The target was a tetratricopeptide repeat protein from Azospirillum.

Target sequence: LKAAIGSPTPSPAGNPPVADGDRAAALDACIALAERNRLDPVVHYRLGLLEEELGVGDPIAAFKRALYLDSDFALADYHLALAYWRRGKLAPAQRHFRNARATVAAHDATELVAEGGGLTVAELRSMIDLWFSGEEP

Starting binder sequence: EEEDEEEEEEEEEEAEFFAKFFENIQKAAENIKKNKGPSPALKRLFRLSLKAFEKLLKFLSKKYPNNPKFKSEDYKDGVQKILEFFQ

In silico complex, binder last:
Amino acid sequence: LKAAIGSPTPSPAGNPPVADGDRAAALDACIALAERNRLDPVVHYRLGLLEEELGVGDPIAAFKRALYLDSDFALADYHLALAYWRRGKLAPAQRHFRNARATVAAHDATELVAEGGGLTVAELRSMIDLWFSGEEP
Amino acid sequence: EEEDEEEEEEEEEEAEFFAKFFENIQKAAENIKKNKGPSPALKRLFRLSLKAFEKLLKFLSKKYPNNPKFKSEDYKDGVQKILEFFQ
């Protein structure tokens, strides 16, 4: 899978200790890659992850772009829900957790989740269920 | 005045949901501990989800500063212990 953030860019390994300039350069590189690969949902998803990690940009918009390009992208829904959750937006968060649950329900439990780094559908389903509580009335 | 009533209902609903969710996270962490070999991917996603919980707690404690149910000390200590286990 093509991944601008996962590419061996020299910034994390060959650069001095993290500074504001390094963050800006890493973010600029991610943005540029997303611009060059506008139809690839993965680059937008990874931009969203970086923006959320750095506390800058608009990770919600990036995850939404990924989902617009691939509505079956369960981890994009999951991270979008977390992004809403972190901002106190409980209703949108719950909606996107529901979307992720519906998506994984359509897949085999042993299947690997896109961009999950080895995560199985069964494992993601278990994580999503935390947000609905198995004892939910 | 109507805002006060709606805020109190919302506050109670959020407090109840938050406490239940924290219970579920603790149960999930114990189940993962017993597994002895959760995948690195599952550990990473669980850790990220716990950090999101911690962030929401900080948001709600500022939104409802006089509500002891959102005091970060008890939840923060519990989350930190779980996060240290999943390092």

All structures and binding effects described here were predicted rather than measured.

The first mutant, Lys20Arg/Ala28Trp/Phe59Val, moved modelled binding upward from the starting design. In the binder's first helix, Ala28 had touched only the target's Leu130. The larger tryptophan also reached Met127 and Ser126, hydrogen-bonding to the latter. Arg20 grazed the target's Ser133 as lysine had, and Val59 kept the contact with its Gly88. Trp28 changed the interface most visibly, although its share of the gain was not isolated. This mutant became the working design.

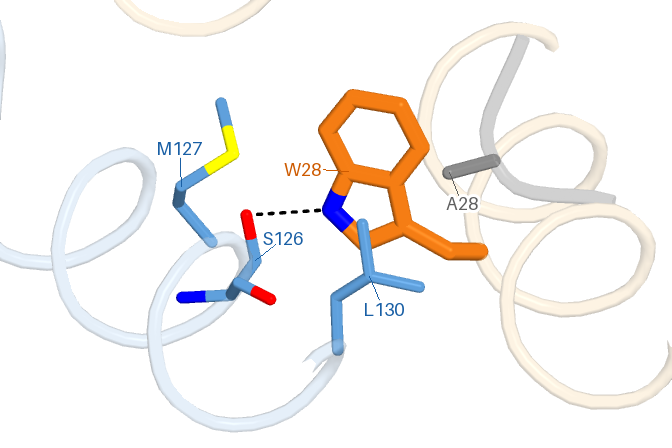
Ala28Trp beside the target's Ser126, Met127 and Leu130, with the old side chain gray, the new one orange and target residues blue. Throughout, dashed lines are the polar contacts of just the one model drawn; some don't hold up in repeat predictions, and the text doesn't count them.

Applied to the working design, Glu23Arg/Pro38Ala/Lys55Asp was binding-neutral in the prediction. Binder positions 23 and 38 had no lasting contact with the target. In the second helix, Asp55 replaced a positive charge beside the target's Arg86 and formed a salt bridge with it. That pairing brought no net gain here, and the replacements were not kept.

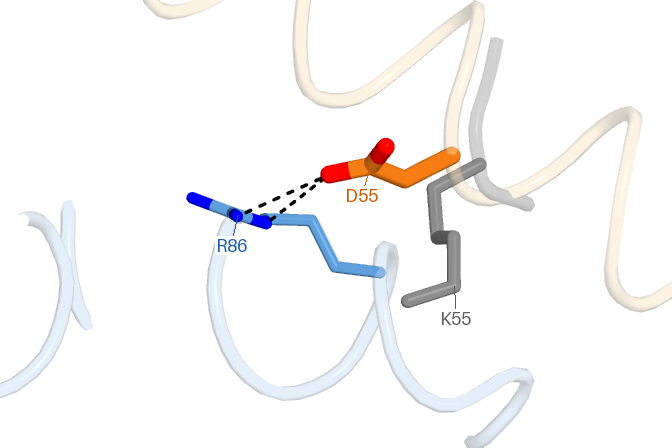
Lys55Asp beside the target's Arg86.

For Phe46Tyr/Ser49Val/Ala52Tyr, all in the second helix, predicted affinity rose. Ser49 had hydrogen-bonded to the target's Tyr78 and touched Leu82 and Trp131. Valine gave up the bond but packed against all of these, plus Trp85 and Met127, suggesting that this greasy patch suited a nonpolar side chain. The binder's Tyr52 kept alanine's contacts with the target's Leu82, Trp85 and Arg86 and extended to its Glu52, while Tyr46 stayed on Met127. All three replacements entered the working design.

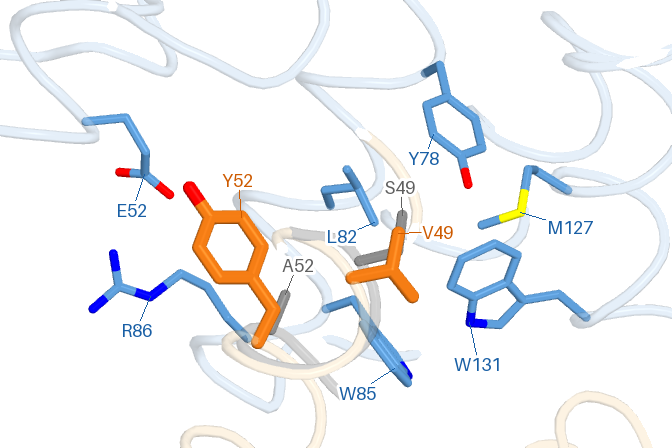
Ser49Val and Ala52Tyr with the target's Glu52, Tyr78, Leu82, Trp85, Arg86, Met127 and Trp131.

Ala19Leu/Leu42Phe/Lys55Asp made for a much worse predicted binder than the working design. Leu19 lay off the interface, and Asp55 again paired with the target's Arg86. Phe42, early in the second helix, met the same target residues as leucine had: Leu119, Glu123 and Met127. Nearby, the binder's Arg44 lost its hydrogen bond to the backbone of the target's Gly117. The rigid ring may have fitted poorly, but the contacts did not establish the cause.

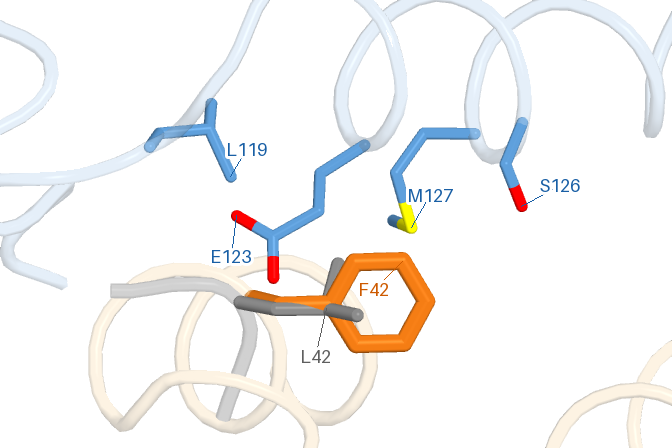
Leu42Phe with the target's Leu119, Glu123, Ser126 and Met127.

Per the model, binding after Phe21Ile/Trp28Ala/Leu56Val moved neither up nor down appreciably. Of phenylalanine's target partners, Trp85, Leu130 and Trp131, Ile21 retained only Trp131. Ala28 lost the hydrogen bond to Ser126 and merely brushed Leu130, while Val56 stayed on Trp85 and exchanged Leu90 for Arg86. The binder's Phe17 and Phe18 newly met the target's Trp85, perhaps in compensation. Neither replaced aromatic ring was indispensable in this combination, but the working design stayed as it was.

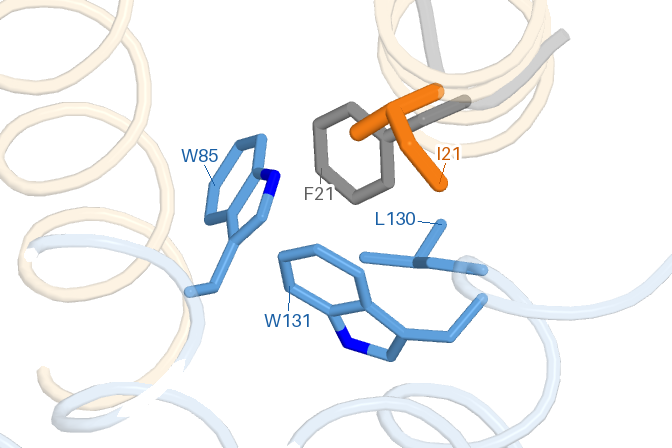
Phe21Ile with the target's Trp85, Leu130 and Trp131.

Phe17Tyr/Phe21Ser/Ile25Leu/Tyr46Phe disfavored modelled binding relative to the working design. Tyr17 preserved the packing on the target's Leu90, Gln94 and Trp131, added Trp85, and hydrogen-bonded to the Trp131 backbone. Phe46 remained on Met127. However, the small, polar Ser21 lost Trp85 and Leu130, and Leu25 only grazed Leu130, where isoleucine had packed. Thinner nonpolar cover from the first helix plausibly outweighed the new bond.

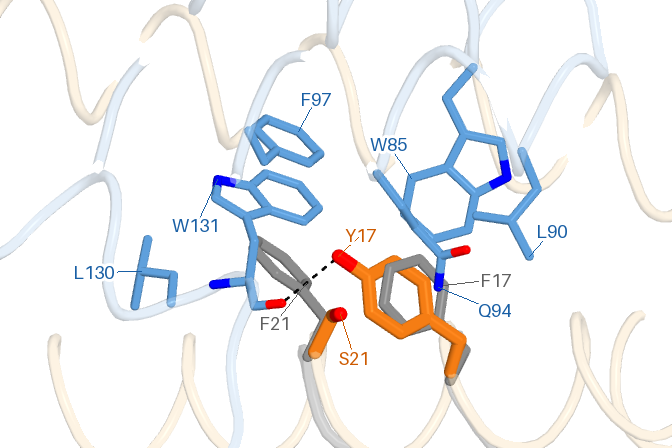
Phe17Tyr and Phe21Ser with the target's Trp85, Leu90, Gln94, Phe97, Leu130 and Trp131.

With Phe17Thr/Lys55Tyr/Leu56Phe, predicted affinity fell sharply below that of the working design. Threonine held none of Phe17's contacts with the target's Leu90, Gln94 and Trp131. Tyr55 lay against Arg86 without lysine's like charge, and Phe56 added Gly88 to leucine's contacts with Trp85 and Leu90. The vacated site at binder position 17 was the most evident liability, though the added bulk at 55 and 56 could also have contributed.

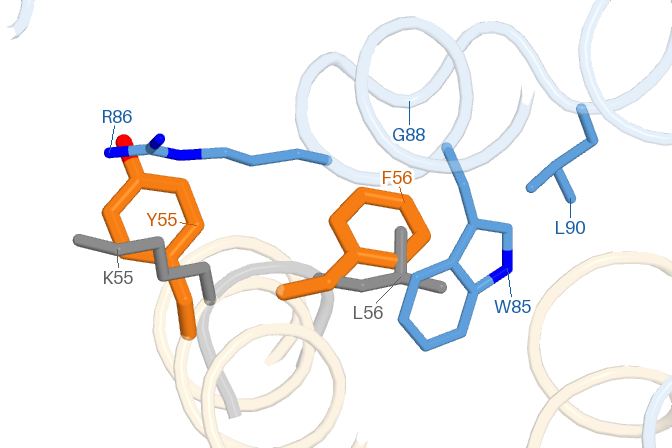
Leu56Phe and Lys55Tyr with the target's Trp85, Arg86, Gly88 and Leu90.

Phe17His/Phe53Leu/Leu56Phe was computed to bind much less well than the working design. His17 kept the target's Leu90 and Trp131 and hydrogen-bonded to Trp85, but lost Gln94. Leu53 touched Trp85 as phenylalanine had, and Phe56 again reached Gly88. A smaller, more polar ring may have served position 17 poorly, but because this mutant shared Leu56Phe with the previous one, the two explanations could not be separated.

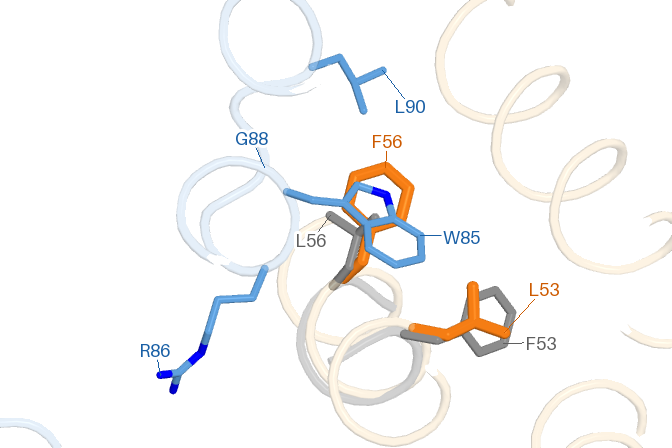
Leu56Phe and Phe53Leu with the target's Trp85, Arg86, Gly88 and Leu90.

After Trp28Pro/Val49Thr/Phe53Pro, modelled binding moved steeply downward from the working design. The binder could not be placed reliably on the target, so its new contacts were unknown. Proline lacks the amide hydrogen that a helical backbone needs, and one in each interface helix probably disturbed the fold. Threonine's own effect at the nonpolar position 49 could not be judged.

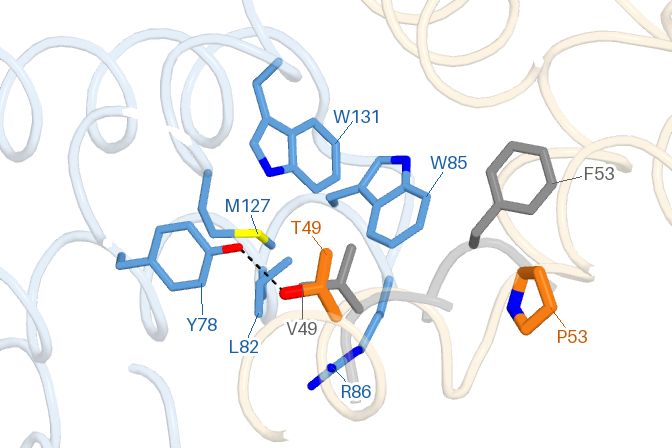
Val49Thr and Phe53Pro with the target's Tyr78, Leu82, Trp85, Arg86, Met127 and Trp131.

Applied to the working design, Glu11Met/Lys55Asp/Leu56Val/Pro68Glu favored predicted binding. Met11 and the loop residue Glu68 had no persistent target contacts. Asp55 turned a like-charge encounter with the target's Arg86 into a salt bridge, and Val56 packed on Trp85 and Arg86 instead of Trp85 and Leu90. The binder's Phe17 also gained the target's Trp85 and Phe97. Asp55 and Val56 had each appeared in a neutral mutant, so the benefit may have depended on their pairing or on the other replacements. All four were carried into the working design.

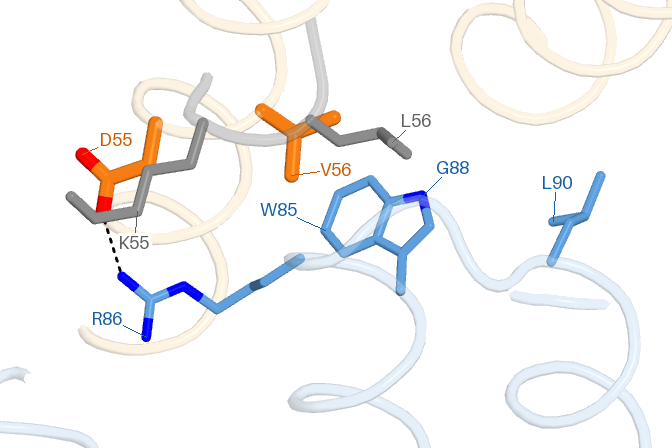
Leu56Val and Lys55Asp with the target's Trp85, Arg86, Gly88 and Leu90.

For Glu1Met/Leu42Phe/Leu57Thr, expected affinity dropped far below that of the new working design. Binder positions 1 and 57 lay outside the interface, although a polar threonine could have weakened the binder's own packing. Phe42 again kept leucine's partners, while the binder's Trp28 lost the target's Met127. The ring may have disturbed its neighbors around that methionine.

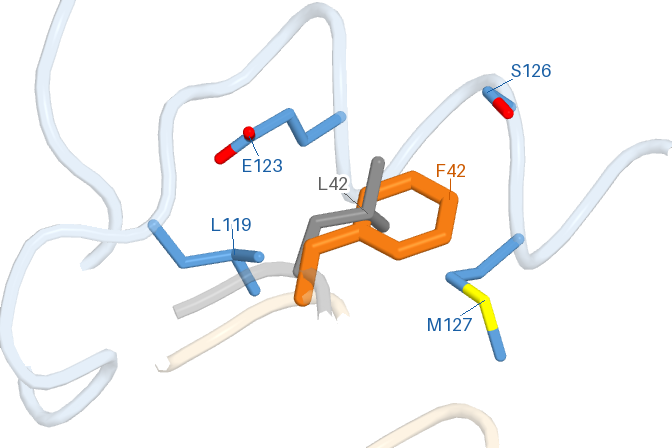
Leu42Phe amid the target's Leu119, Glu123, Ser126 and Met127.

Ala15Leu/Phe17Ile/Val49Ala/Val56Ala made for a worse binder than the working design in the model. Leu15 did not engage the target, and the other replacements all shrank interface side chains. Ile17 held only the target's Leu90, giving up Trp85, Gln94, Phe97 and Trp131. Ala49 barely reached the patch that valine had filled, and Ala56 kept Trp85 but lost Arg86. The decline was consistent with looser nonpolar packing at several sites.

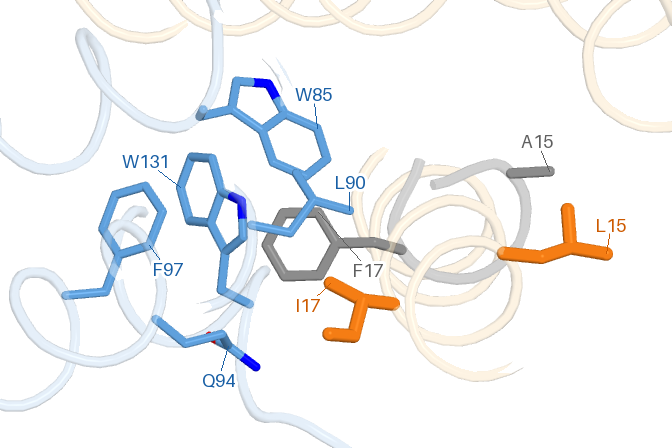
Phe17Ile and Ala15Leu with the target's Trp85, Leu90, Gln94, Phe97 and Trp131.

Computed binding after Leu42Phe/Tyr46Phe/Asn67Gln moved downward from the working design. Gln67 sat in a loop clear of the target, and Phe46 added the target's Leu130 to its contact with Met127. Phe42 found no new partner. Meanwhile, the binder's Ile25 lost Leu130, and its Trp28 lost the hydrogen bond to Ser126, hinting that the first helix sat less snugly.

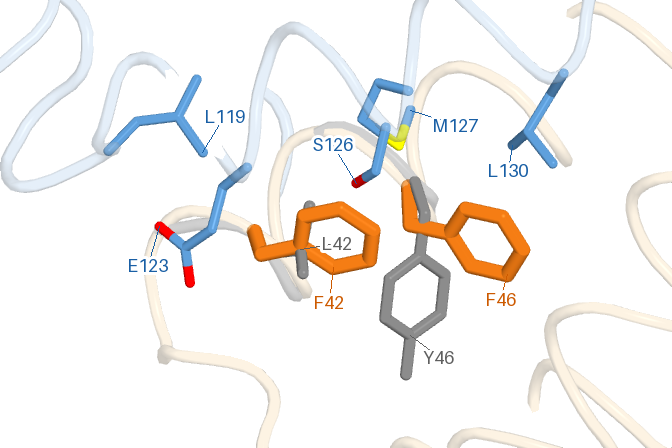
Leu42Phe and Tyr46Phe with the target's Leu119, Glu123, Ser126, Met127 and Leu130.

Introduced into the working design, Trp28Ala/Val49Ser/Lys51Glu/Lys81Glu strongly disfavored predicted binding. Ala28 lost the target's Ser126 and Met127 and only skimmed Leu130. Ser49 recovered its hydrogen bond to Tyr78 but surrendered valine's packing on Tyr78, Leu82, Met127 and Trp131. Glu51 removed a like charge near Arg86 without forming a salt bridge, and Glu81, in the third helix, stayed off the interface. Since Trp28Ala had been tolerated in another combination, suspicion fell more on serine at 49, alone or together with it.

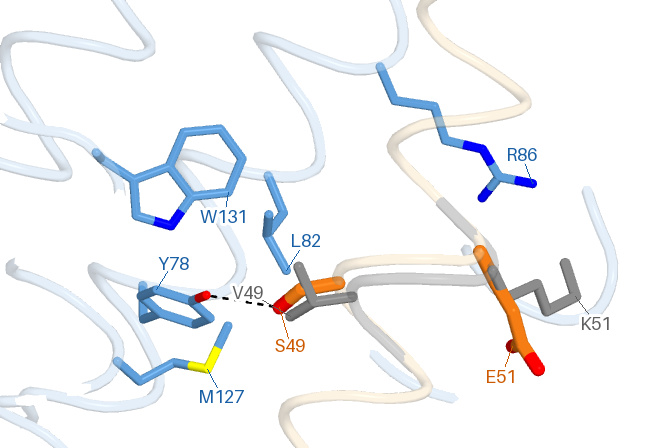
Val49Ser and Lys51Glu with the target's Tyr78, Leu82, Arg86, Met127 and Trp131.

For Phe17Leu/Phe18Glu/Phe21Tyr/Tyr52Met, modelled affinity fell well below the working design's. Of Phe17's broad set of target partners, leucine kept only Gln94. Glu18 traded aromatic packing on Trp85 for a hydrogen bond and touched Leu90, while Tyr21 exchanged Leu130 for Trp85. Met52 retained Leu82 and Arg86 and added Trp85. Removing adjacent rings from the first helix, and setting a charge beside nonpolar surface, probably cost more than these contacts returned.

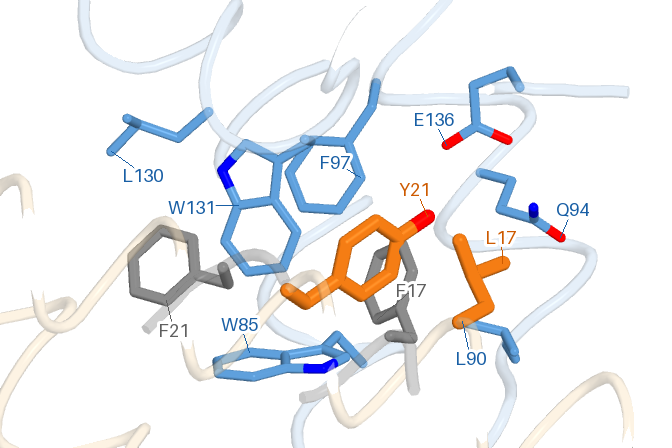
Phe17Leu and Phe21Tyr with the target's Trp85, Leu90, Gln94, Phe97, Leu130 and Trp131.

Leu42Phe/Val79Ile/Gln80Asp gave a far poorer predicted binder than the working design. Both third-helix replacements lay away from the target. Phe42 touched the target's Leu119, Glu123 and Met127 as leucine had, but the binder's Trp28 lost both Met127 and its bond to Ser126, again suggesting local crowding.

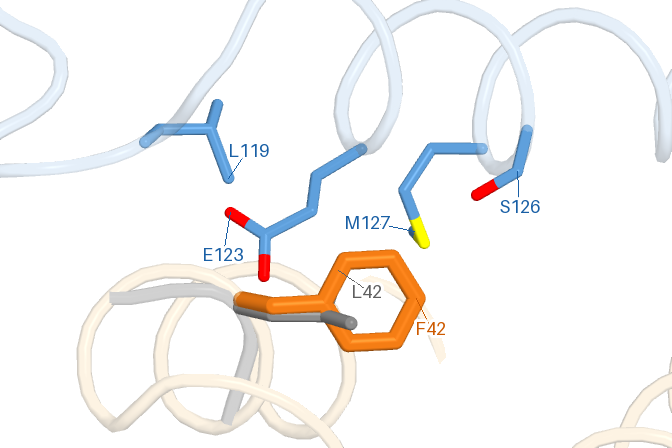
Leu42Phe near the target's Leu119, Glu123, Ser126 and Met127.

Per the model, Phe22Tyr/Lys36Pro/Leu42Phe moved binding far downward from the working design. Neither Tyr22 nor the loop residue Pro36 held a target contact, and Phe42 kept leucine's partners. The binder's Trp28 again lost the target's Ser126 bond and Met127, and its Arg44 lost the bond to Gly117. Every Leu42Phe mutant had gained a backbone hydrogen bond between the binder's Ser39 and the target's Glu123, yet all fared worse. Though never tested alone, the ring was their likeliest common liability.

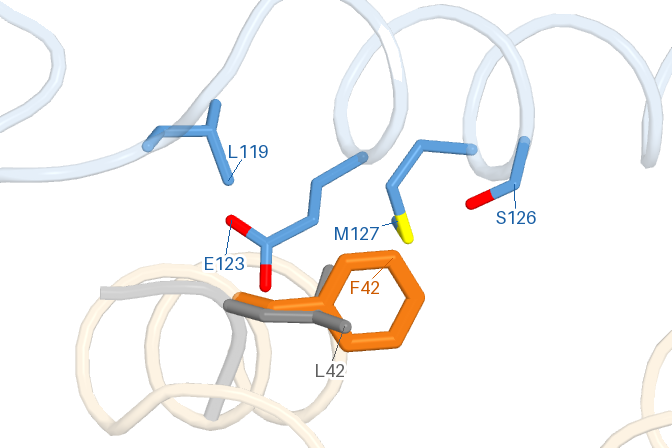
Leu42Phe alongside the target's Leu119, Glu123, Ser126 and Met127.

The best design overall combined Lys20Arg/Ala28Trp/Phe59Val, Phe46Tyr/Ser49Val/Ala52Tyr and Glu11Met/Lys55Asp/Leu56Val/Pro68Glu. It was predicted to bind far better than the starting design, with a confidently modelled interface.

Its sequence: EEEDEEEEEEMEEEAEFFARFFENIQKWAENIKKNKGPSPALKRLYRLVLKYFEDVLKVLSKKYPNNEKFKSEDYKDGVQKILEFFQ

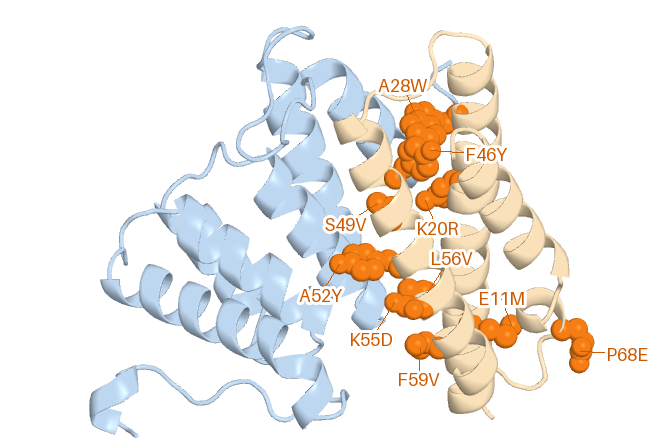
The whole final complex, with the target pale blue, the binder pale orange and side chains that differ from the start as orange spheres.

The predictions favored a largely nonpolar face on the binder's first two helices, covering the target's Trp85, Met127, Leu130 and Trp131. Although replacements were only compared in groups, the most consistent preferences were for phenylalanine at binder position 17, spanning the target's Trp85 to Trp131, valine at 49 against Tyr78 and Leu82, and leucine at 42 against Leu119 and Met127. Aromatic side chains at 18, 21, 28, 46, 52 and 53 completed this face, though 21 and 28 tolerated smaller nonpolar ones in one combination. Beside the target's Arg86, the favored design paired aspartate at 55 with a compact valine at 56.

The predictions argued against phenylalanine at 42 and, less clearly, at 56, against smaller side chains at 17, against serine or alanine at 49, and against proline within the interface helices. New hydrogen bonds generally did not make up for lost nonpolar packing.